Side-chain swaps in a nanobody against cytochrome c oxidase assembly factor 6 homolog

Target, cytochrome c oxidase assembly factor 6 homolog from Mercenaria mercenaria: MQKSEEAQVSTMSAPPNKQERQKCYVARDAHFKCLEEHNDDIYKCTATLAEFEKNCPKMWVKHFERTRERLLLDKLRQQGRAASNS

Starting nanobody: QVQLVESGGGLVQAGGSLRLSCAASGATGGILLMTWFRQAPGKEREFVAAVTVSGGRTTYLPSVKGRFTISRDNAKNTVYLQMSSLKPEDTAVYYCGGSEAATTITVSMYDYWGQGTQVTVSS

Here is the predicted structure of the unmutated complex.
Amino acid sequence: MQKSEEAQVSTMSAPPNKQERQKCYVARDAHFKCLEEHNDDIYKCTATLAEFEKNCPKMWVKHFERTRERLLLDKLRQQGRAASNS
Amino acid sequence: QVQLVESGGGLVQAGGSLRLSCAASGATGGILLMTWFRQAPGKEREFVAAVTVSGGRTTYLPSVKGRFTISRDNAKNTVYLQMSSLKPEDTAVYYCGGSEAATTITVSMYDYWGQGTQVTVSS
Repeated sequence: MQKSEEAQVSTMSAPPNKQERQKCYVARDAHFKCLEEHNDDIYKCTATLAEFEKNCPKMWVKHFERTRERLLLDKLRQQGRAASNS
Repeated sequence: QVQLVESGGGLVQAGGSLRLSCAASGATGGILLMTWFRQAPGKEREFVAAVTVSGGRTTYLPSVKGRFTISRDNAKNTVYLQMSSLKPEDTAVYYCGGSEAATTITVSMYDYWGQGTQVTVSS
């Protein structure tokens, strides 16, 4: 049981090398900049979304987007309005 | 274990309205985006509308913008799609999807799916 989990992890694709990481970070930053400029209207940012998802591992995309969502929520809470929104 | 259950589909005349619901249950804490997709016979699943779980930010397929409204009830963990001015071209199975990515329209980024609800718009 535990050995099968380790085997699954060891058979996953290799971690990104330095060049692959840089391409991912550039694509991430471009996508998040596009979203900020267009009030998070995803459909106006489909080109940067495609590059972001192409150049970053799927789990990294989820991690970066989760972090961004937490930062956005924190900004709303600092405005003193998050708990009263409905 | 996450479950998404769609309801509200049916047969409606062109120009009419329908409201779809998607109730989410189970371990939903990782879901950041709730989305409606649709699939007409012989076509690929198509993004329709999405809403973020935090902040309620929305995105629409251009062809439905102004006719469809997505919304979320935080307390009920339920997402709605209010469809108005319906056209025969809107005929499809509508699927609710949940993603742990907050800004995606890509089907493969959605790990949770409902069973679908049929919407048929007659001329």

The site was mostly helical, with exposed hydrophobic side chains at target L35, I42 and Y43 and charged ones including D40, E53, K58, K62, E65, R66 and E69. The nanobody met it chiefly through CDR3, helped by CDR1, CDR2 and the framework. Residues are numbered sequentially along each chain, not by an antibody scheme. All structures and effects on binding described here were computed, and none was measured in a laboratory. Each mutant was made from, and compared with, the best design so far, called the working design.

1. I105H+S108E, both in CDR3, made predicted binding much weaker. Isoleucine 105 had rested against target I42 and Y43, whereas the more polar histidine found no lasting partner. At binder position 108, a backbone hydrogen bond shifted from target K58 to R21. The lost hydrophobic contact may have mattered, but the swaps were not separated.

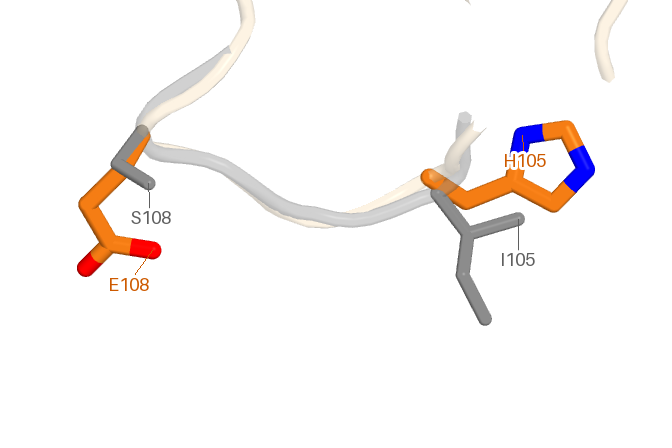
I105H+S108E, with the old binder overlaid on the new pose and no target residue near enough to draw; in the close-ups, old side chains are gray, new ones orange and target residues blue. Each close-up shows one of several predicted models, with close polar atoms joined by dashes; the discussion ignores those that don't recur across predictions.

2. I105Y left predicted binding essentially unchanged. The tyrosine retained target I42 and Y43 and reached T46 and L49, while framework L61 lost touch with target Y43. The patch evidently had room for an aromatic ring, but wider contact brought no net benefit, and I105 stayed.

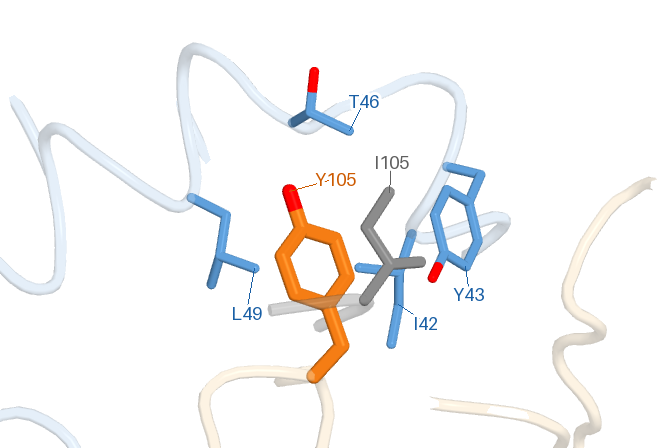
I105Y beside target I42, Y43, T46 and L49.

3. G55L, in CDR2, was predicted to strengthen binding. The glycine had made no stable contact, but the leucine lay against target L72 and L73, and neighboring binder S54 gained a hydrogen bond to target E69. Covering exposed leucines with another nonpolar side chain probably supplied the benefit. This mutant became the working design.

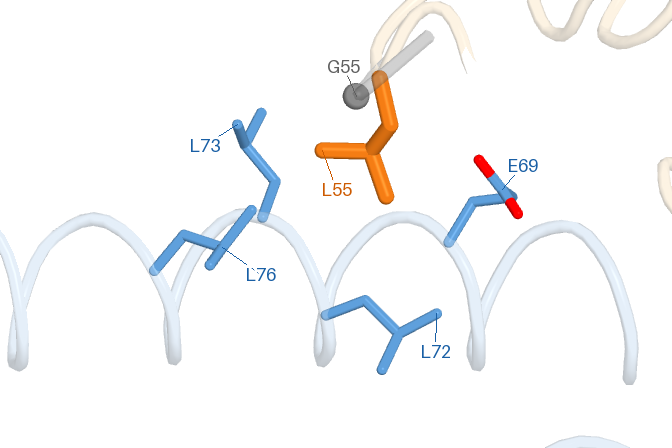
G55L with target E69, L72, L73 and L76.

4. With L32A+A102L+S108N, predicted affinity decreased sharply. Shortening CDR1 residue 32 nearly removed its contact with target R66. Leucine 102 spread across target E65, R66 and E69, and asparagine 108 preserved the backbone bond to target K58. In CDR2, L55 lost target L72 and R57 no longer lay against target D40, suggesting that local gains had disturbed the fit elsewhere.

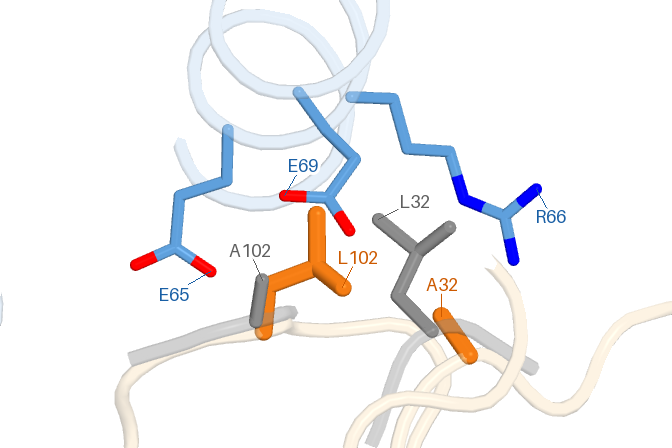
A102L and L32A with target E65, R66 and E69.

5. R57N+E100W+M109W greatly reduced predicted binding. Binder R57 had touched target D40, E100 had touched target K62, and M109 had lain across target E53, K58 and V61. The mutant could not be placed reliably, so its contacts were unknown. Removing charges and adding bulky rings at so polar a surface were both plausible causes.

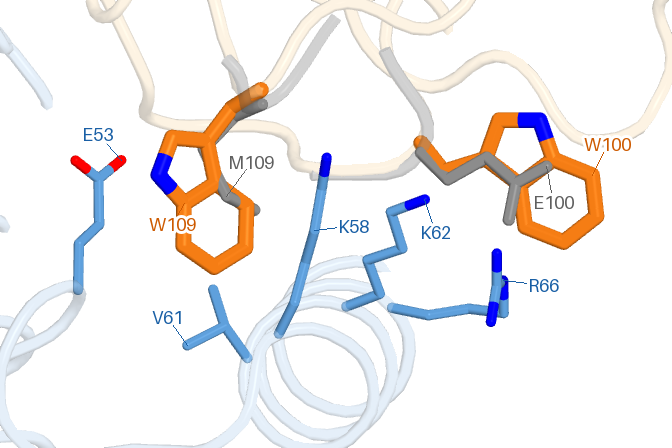
M109W and E100W with target E53, K58, V61, K62 and R66.

6. Predicted binding was far weaker for S108R+D111Y. Arginine 108 kept the backbone bond to target K58, but tyrosine 111 merely leaned on target K58 and K62, where the aspartate had formed a salt bridge with K62. Binder E100 took up a bridge to that lysine. Even so, making the loop more positive beside these lysines was probably unfavorable.

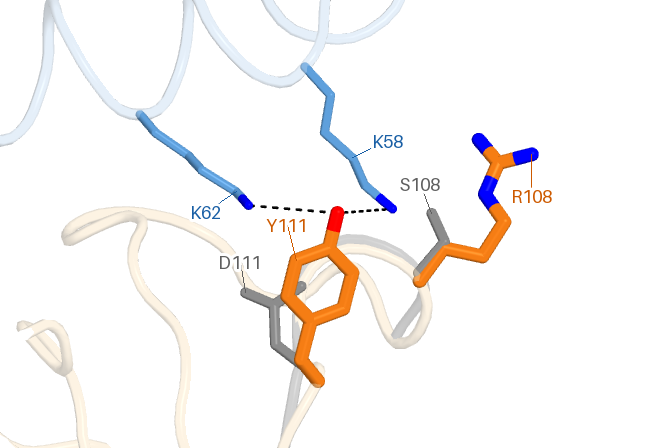
S108R and D111Y near target K58 and K62.

7. L32D+T104M+I105L was predicted to weaken binding. Aspartate 32 scarcely reached target R66 despite its opposite charge, and methionine 104 gave up the threonine's hydrogen bond to target E53. Leucine 105 added target I42 and L49 to its contact with Y43, but binder A102 lost its backbone bond to target E65. The polar losses may have outweighed the added packing.

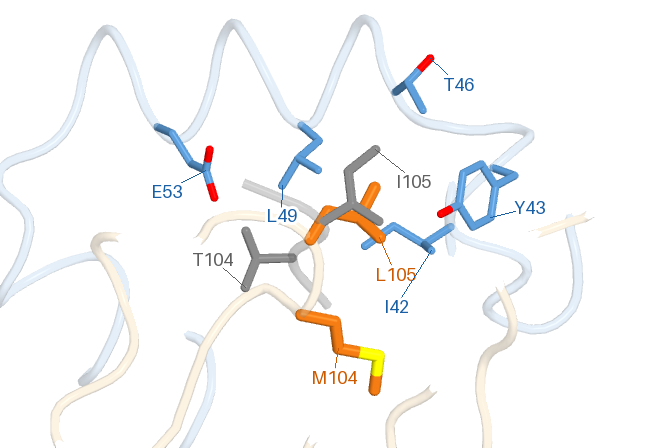
I105L and T104M with target I42, Y43, T46, L49 and E53.

8. After G30S+S54R, predicted binding was about the same. Serine 30 in CDR1 made a backbone hydrogen bond to target R66, which the glycine had only grazed. Arginine 54 exchanged the serine's hydrogen bond to target E69 for contact with L73. Gains and losses appeared to balance, and neither swap was kept.

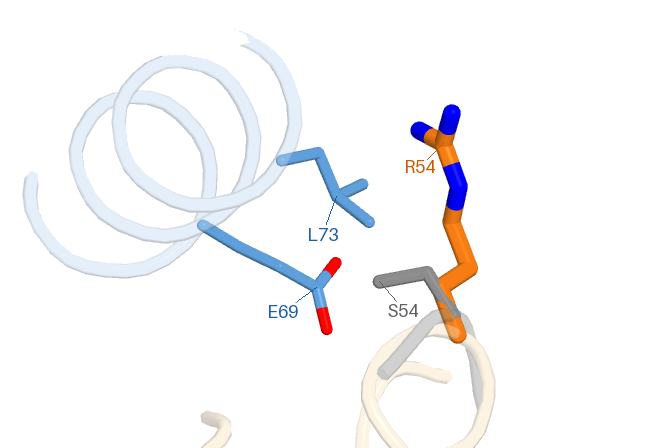
S54R beside target E69 and L73.

9. T59S+I105D lowered predicted affinity considerably. Serine 59 in CDR2 hydrogen-bonded to the backbone of target I42 but lacked the threonine's contact with Y43. Aspartate 105 also left target Y43 and sat against I42. Uncovering the aromatic ring and placing a charge beside a hydrophobic residue were both likely costs.

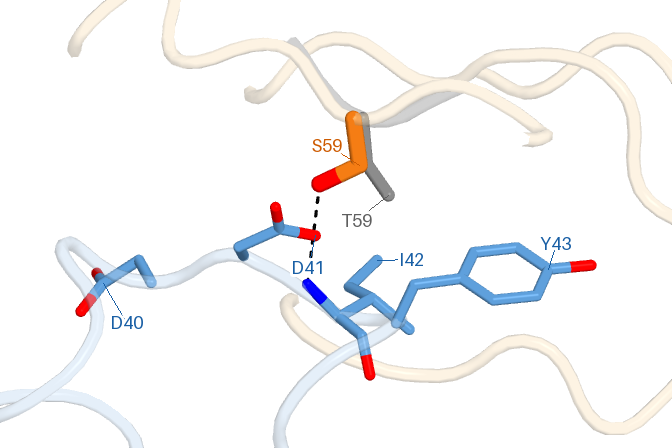
T59S with target D40, D41, I42 and Y43.

10. For L33R+A101I, predicted binding was greatly reduced. CDR1 residue 33 had no persistent target contact before or after. Isoleucine 101 pressed against target V61, K62 and E65, which the alanine had only brushed, while binder T103 lost its bond to target H31 and M109 lost target V61. The extra bulk may have displaced CDR3, although an indirect effect of the arginine was also possible.

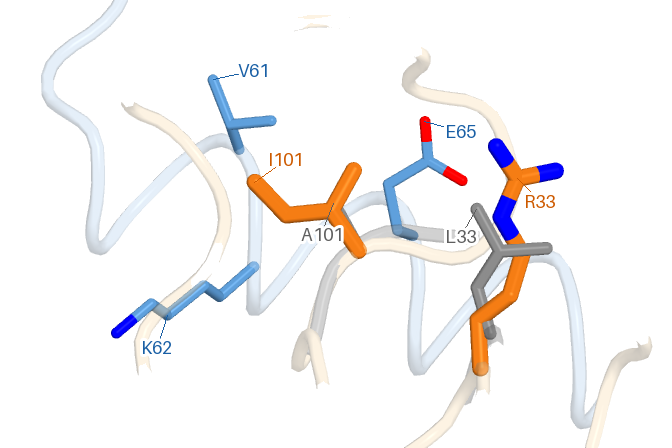
A101I and L33R with target V61, K62 and E65.

11. A102Y+I105Y+M109F gave much weaker predicted binding. Tyrosine 102 hydrogen-bonded to target E69, tyrosine 105 moved from target Y43 to T46, and phenylalanine 109 kept the methionine's partners. Meanwhile binder T103 lost target H31, L35 and I42. Since I105Y alone had been tolerated earlier, the other rings, or the combination, probably pushed the loop out of place.

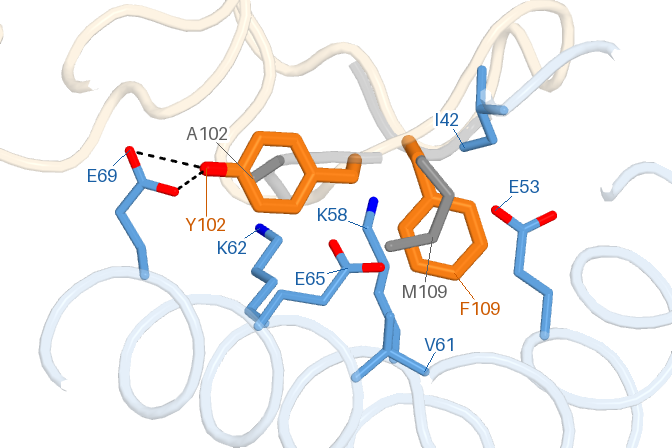
M109F and A102Y with target I42, E53, K58, V61, K62, E65 and E69.

12. Predicted affinity increased with T52S+A102T+T103K. Serine 52 in CDR2 hydrogen-bonded to target E69, which the threonine had hardly reached. Threonine 102 retained the alanine's contacts and added a bond to the backbone of target E65. Lysine 103 gave up side-chain bonds to target H31 and E65 but still lay along L35 and I42 and bonded to the backbone of D40. Its long nonpolar stem and polar tip seemed suited to this mixed surface, though no swap could be credited alone. All three entered the working design.

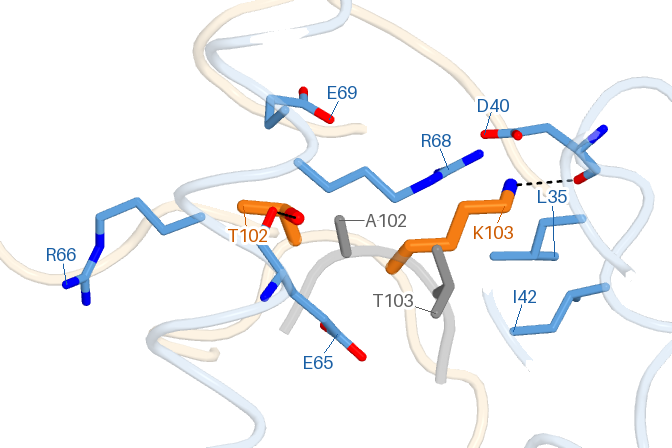
T103K and A102T with target L35, D40, I42, E65, R66, R68 and E69.

13. L32F+S52G+R57K was predicted to weaken binding severely. Binder L32 had touched target R66, S52 had bonded to target E69, and R57 had formed salt bridges with target D40 and E69. No trustworthy pose emerged for the mutant. Glycine lacks serine's hydroxyl, and lysine may not span two acids as arginine can, but these explanations remained conjecture.

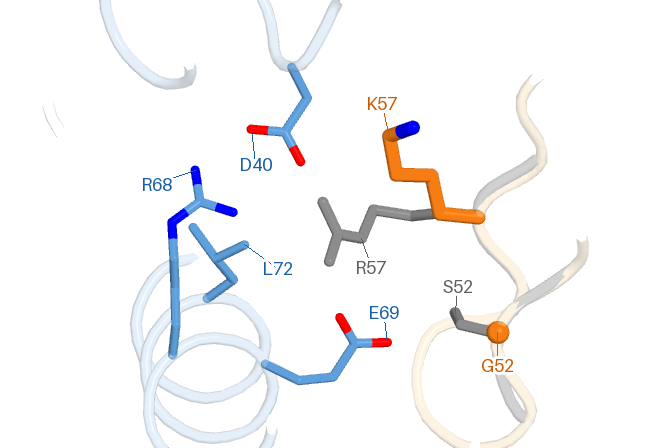
R57K and S52G, overlaid on the earlier design's pose, with target D40, R68, E69 and L72.

14. With L55Y+R57I+T106N, predicted binding was again much weaker. Tyrosine 55 kept contact with target E69 and L73 but lost L72 and the backbone bond to E69. Isoleucine 57 could not replace the salt bridges to target D40 and E69, while asparagine 106 preserved the hydrogen bond to target E53. The losses pointed mainly to CDR2.

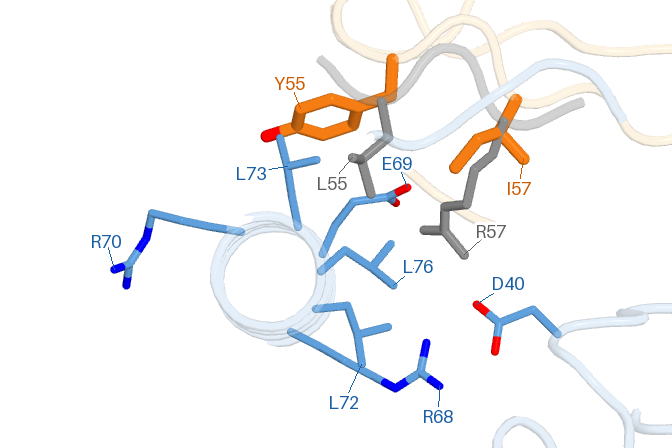
L55Y and R57I with target D40, R68, E69, R70, L72, L73 and L76.

15. R57Y+K103H+T106F caused a large decrease in predicted affinity. Tyrosine 57 touched target D40 but formed no salt bridge, whereas histidine 103 still covered target L35 and I42 and bonded to D40. Phenylalanine 106 abandoned target E53 for L49 and A50. Rings were probably poor substitutes for the charged and hydroxyl groups that had served the target's acids.

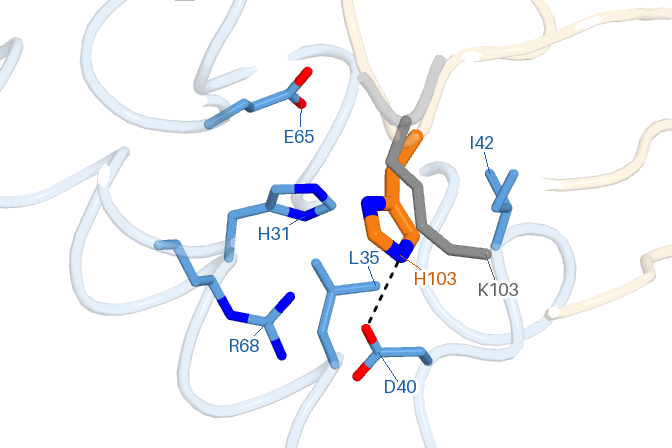
K103H with target H31, L35, D40, I42, E65 and R68.

16. S54I+A101G improved predicted binding. Serine 54 had by now only skimmed target E69, but the isoleucine rested against both E69 and L73, extending the nonpolar contact beside binder L55. Glycine 101, like the alanine, made little contact, yet binder E100 gained a backbone bond to target R66 and K103 a salt bridge to target D40. The glycine may have let CDR3 settle closer, though its share was not isolated. Both swaps joined the working design.

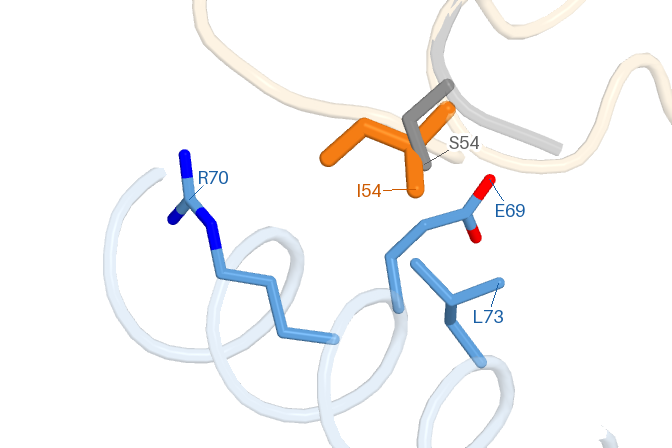
S54I beside target E69, R70 and L73.

17. Predicted binding was greatly reduced by R57N+G101V+T102R. Asparagine 57 offered a hydrogen bond to target D40 in place of the salt bridges, and valine 101 pressed on target K62 and E65. Arginine 102 paired with target D40 but approached the like-charged R68 and lost the threonine's bond to the E65 backbone. Binder S52 and E100 also lost their bonds to target E69 and R66, consistent with crowding.

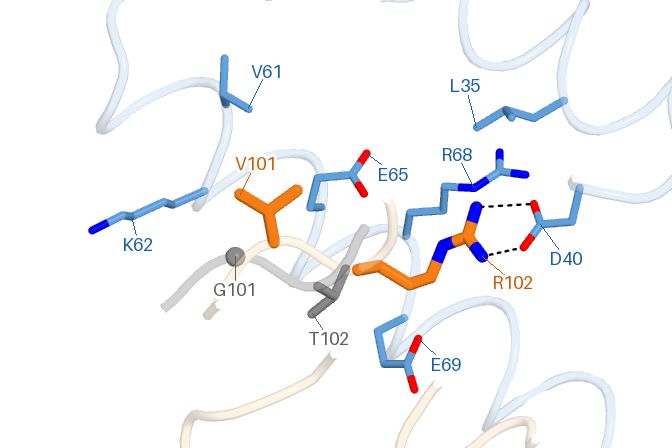
T102R and G101V with target L35, D40, V61, K62, E65, R68 and E69.

18. T102R alone also made predicted binding far weaker. The threonine had fitted against target E65, R66 and E69, while the arginine mutant had no dependable pose. This swap was therefore sufficient for a large loss, probably because the space was too tight for a long side chain, perhaps with added repulsion from nearby target arginines.

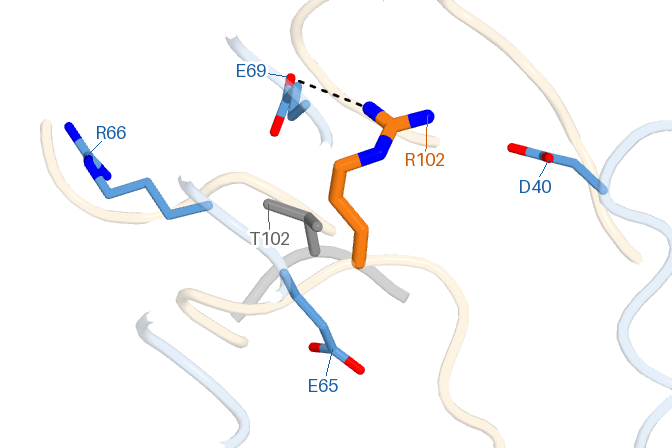
T102R with target D40, E65, R66 and E69.

The best design overall was mutant 16, which carried T52S+S54I+G55L+A101G+A102T+T103K. Its predicted binding was much stronger than that of the starting nanobody, and its interface was modelled with confidence.

Final nanobody: QVQLVESGGGLVQAGGSLRLSCAASGATGGILLMTWFRQAPGKEREFVAAVSVILGRTTYLPSVKGRFTISRDNAKNTVYLQMSSLKPEDTAVYYCGGSEGTKTITVSMYDYWGQGTQVTVSS

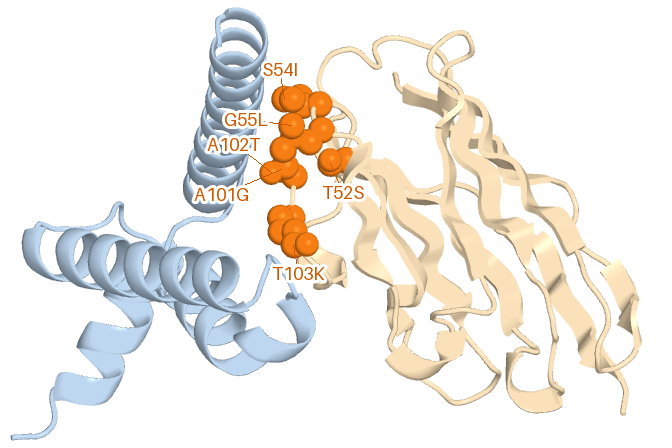
The whole final complex, with the target pale blue, the binder pale orange and side chains that differ from the start shown as orange spheres.

The predictions favored nonpolar cover for two hydrophobic patches on the target. Binder L55 and I54 served the patch at L72 and L73, with the leucine supported by a single swap. Binder I105 served I42, Y43 and L49, aided at Y43 by framework F47 and P62. Tyrosine alone was tolerated at 105, whereas mutants with histidine or aspartate there fared poorly.

Around these patches, the predictions favored matched polar partners. On the binder, these were R57 for target D40 and E69, K103 for target D40 and the adjacent L35 and I42, and D111 for target K62. Small hydroxyl side chains suited position 52, facing target E69, and positions 104 and 106, facing target E53. Against the helix bearing target E65, compact residues were preferred, with glycine at 101 and threonine at 102. Binder L32 and M109 completed the contact at target R66 and at target K58, V61 and K62, respectively.

The clearest swap to avoid was arginine at 102. Every mutant that replaced R57, enlarged residue 101 or put an aromatic ring at 109 also had much weaker predicted binding, although those swaps always came with others. Added bulk was favored where it reached exposed hydrophobic surface without unseating the neighboring contacts.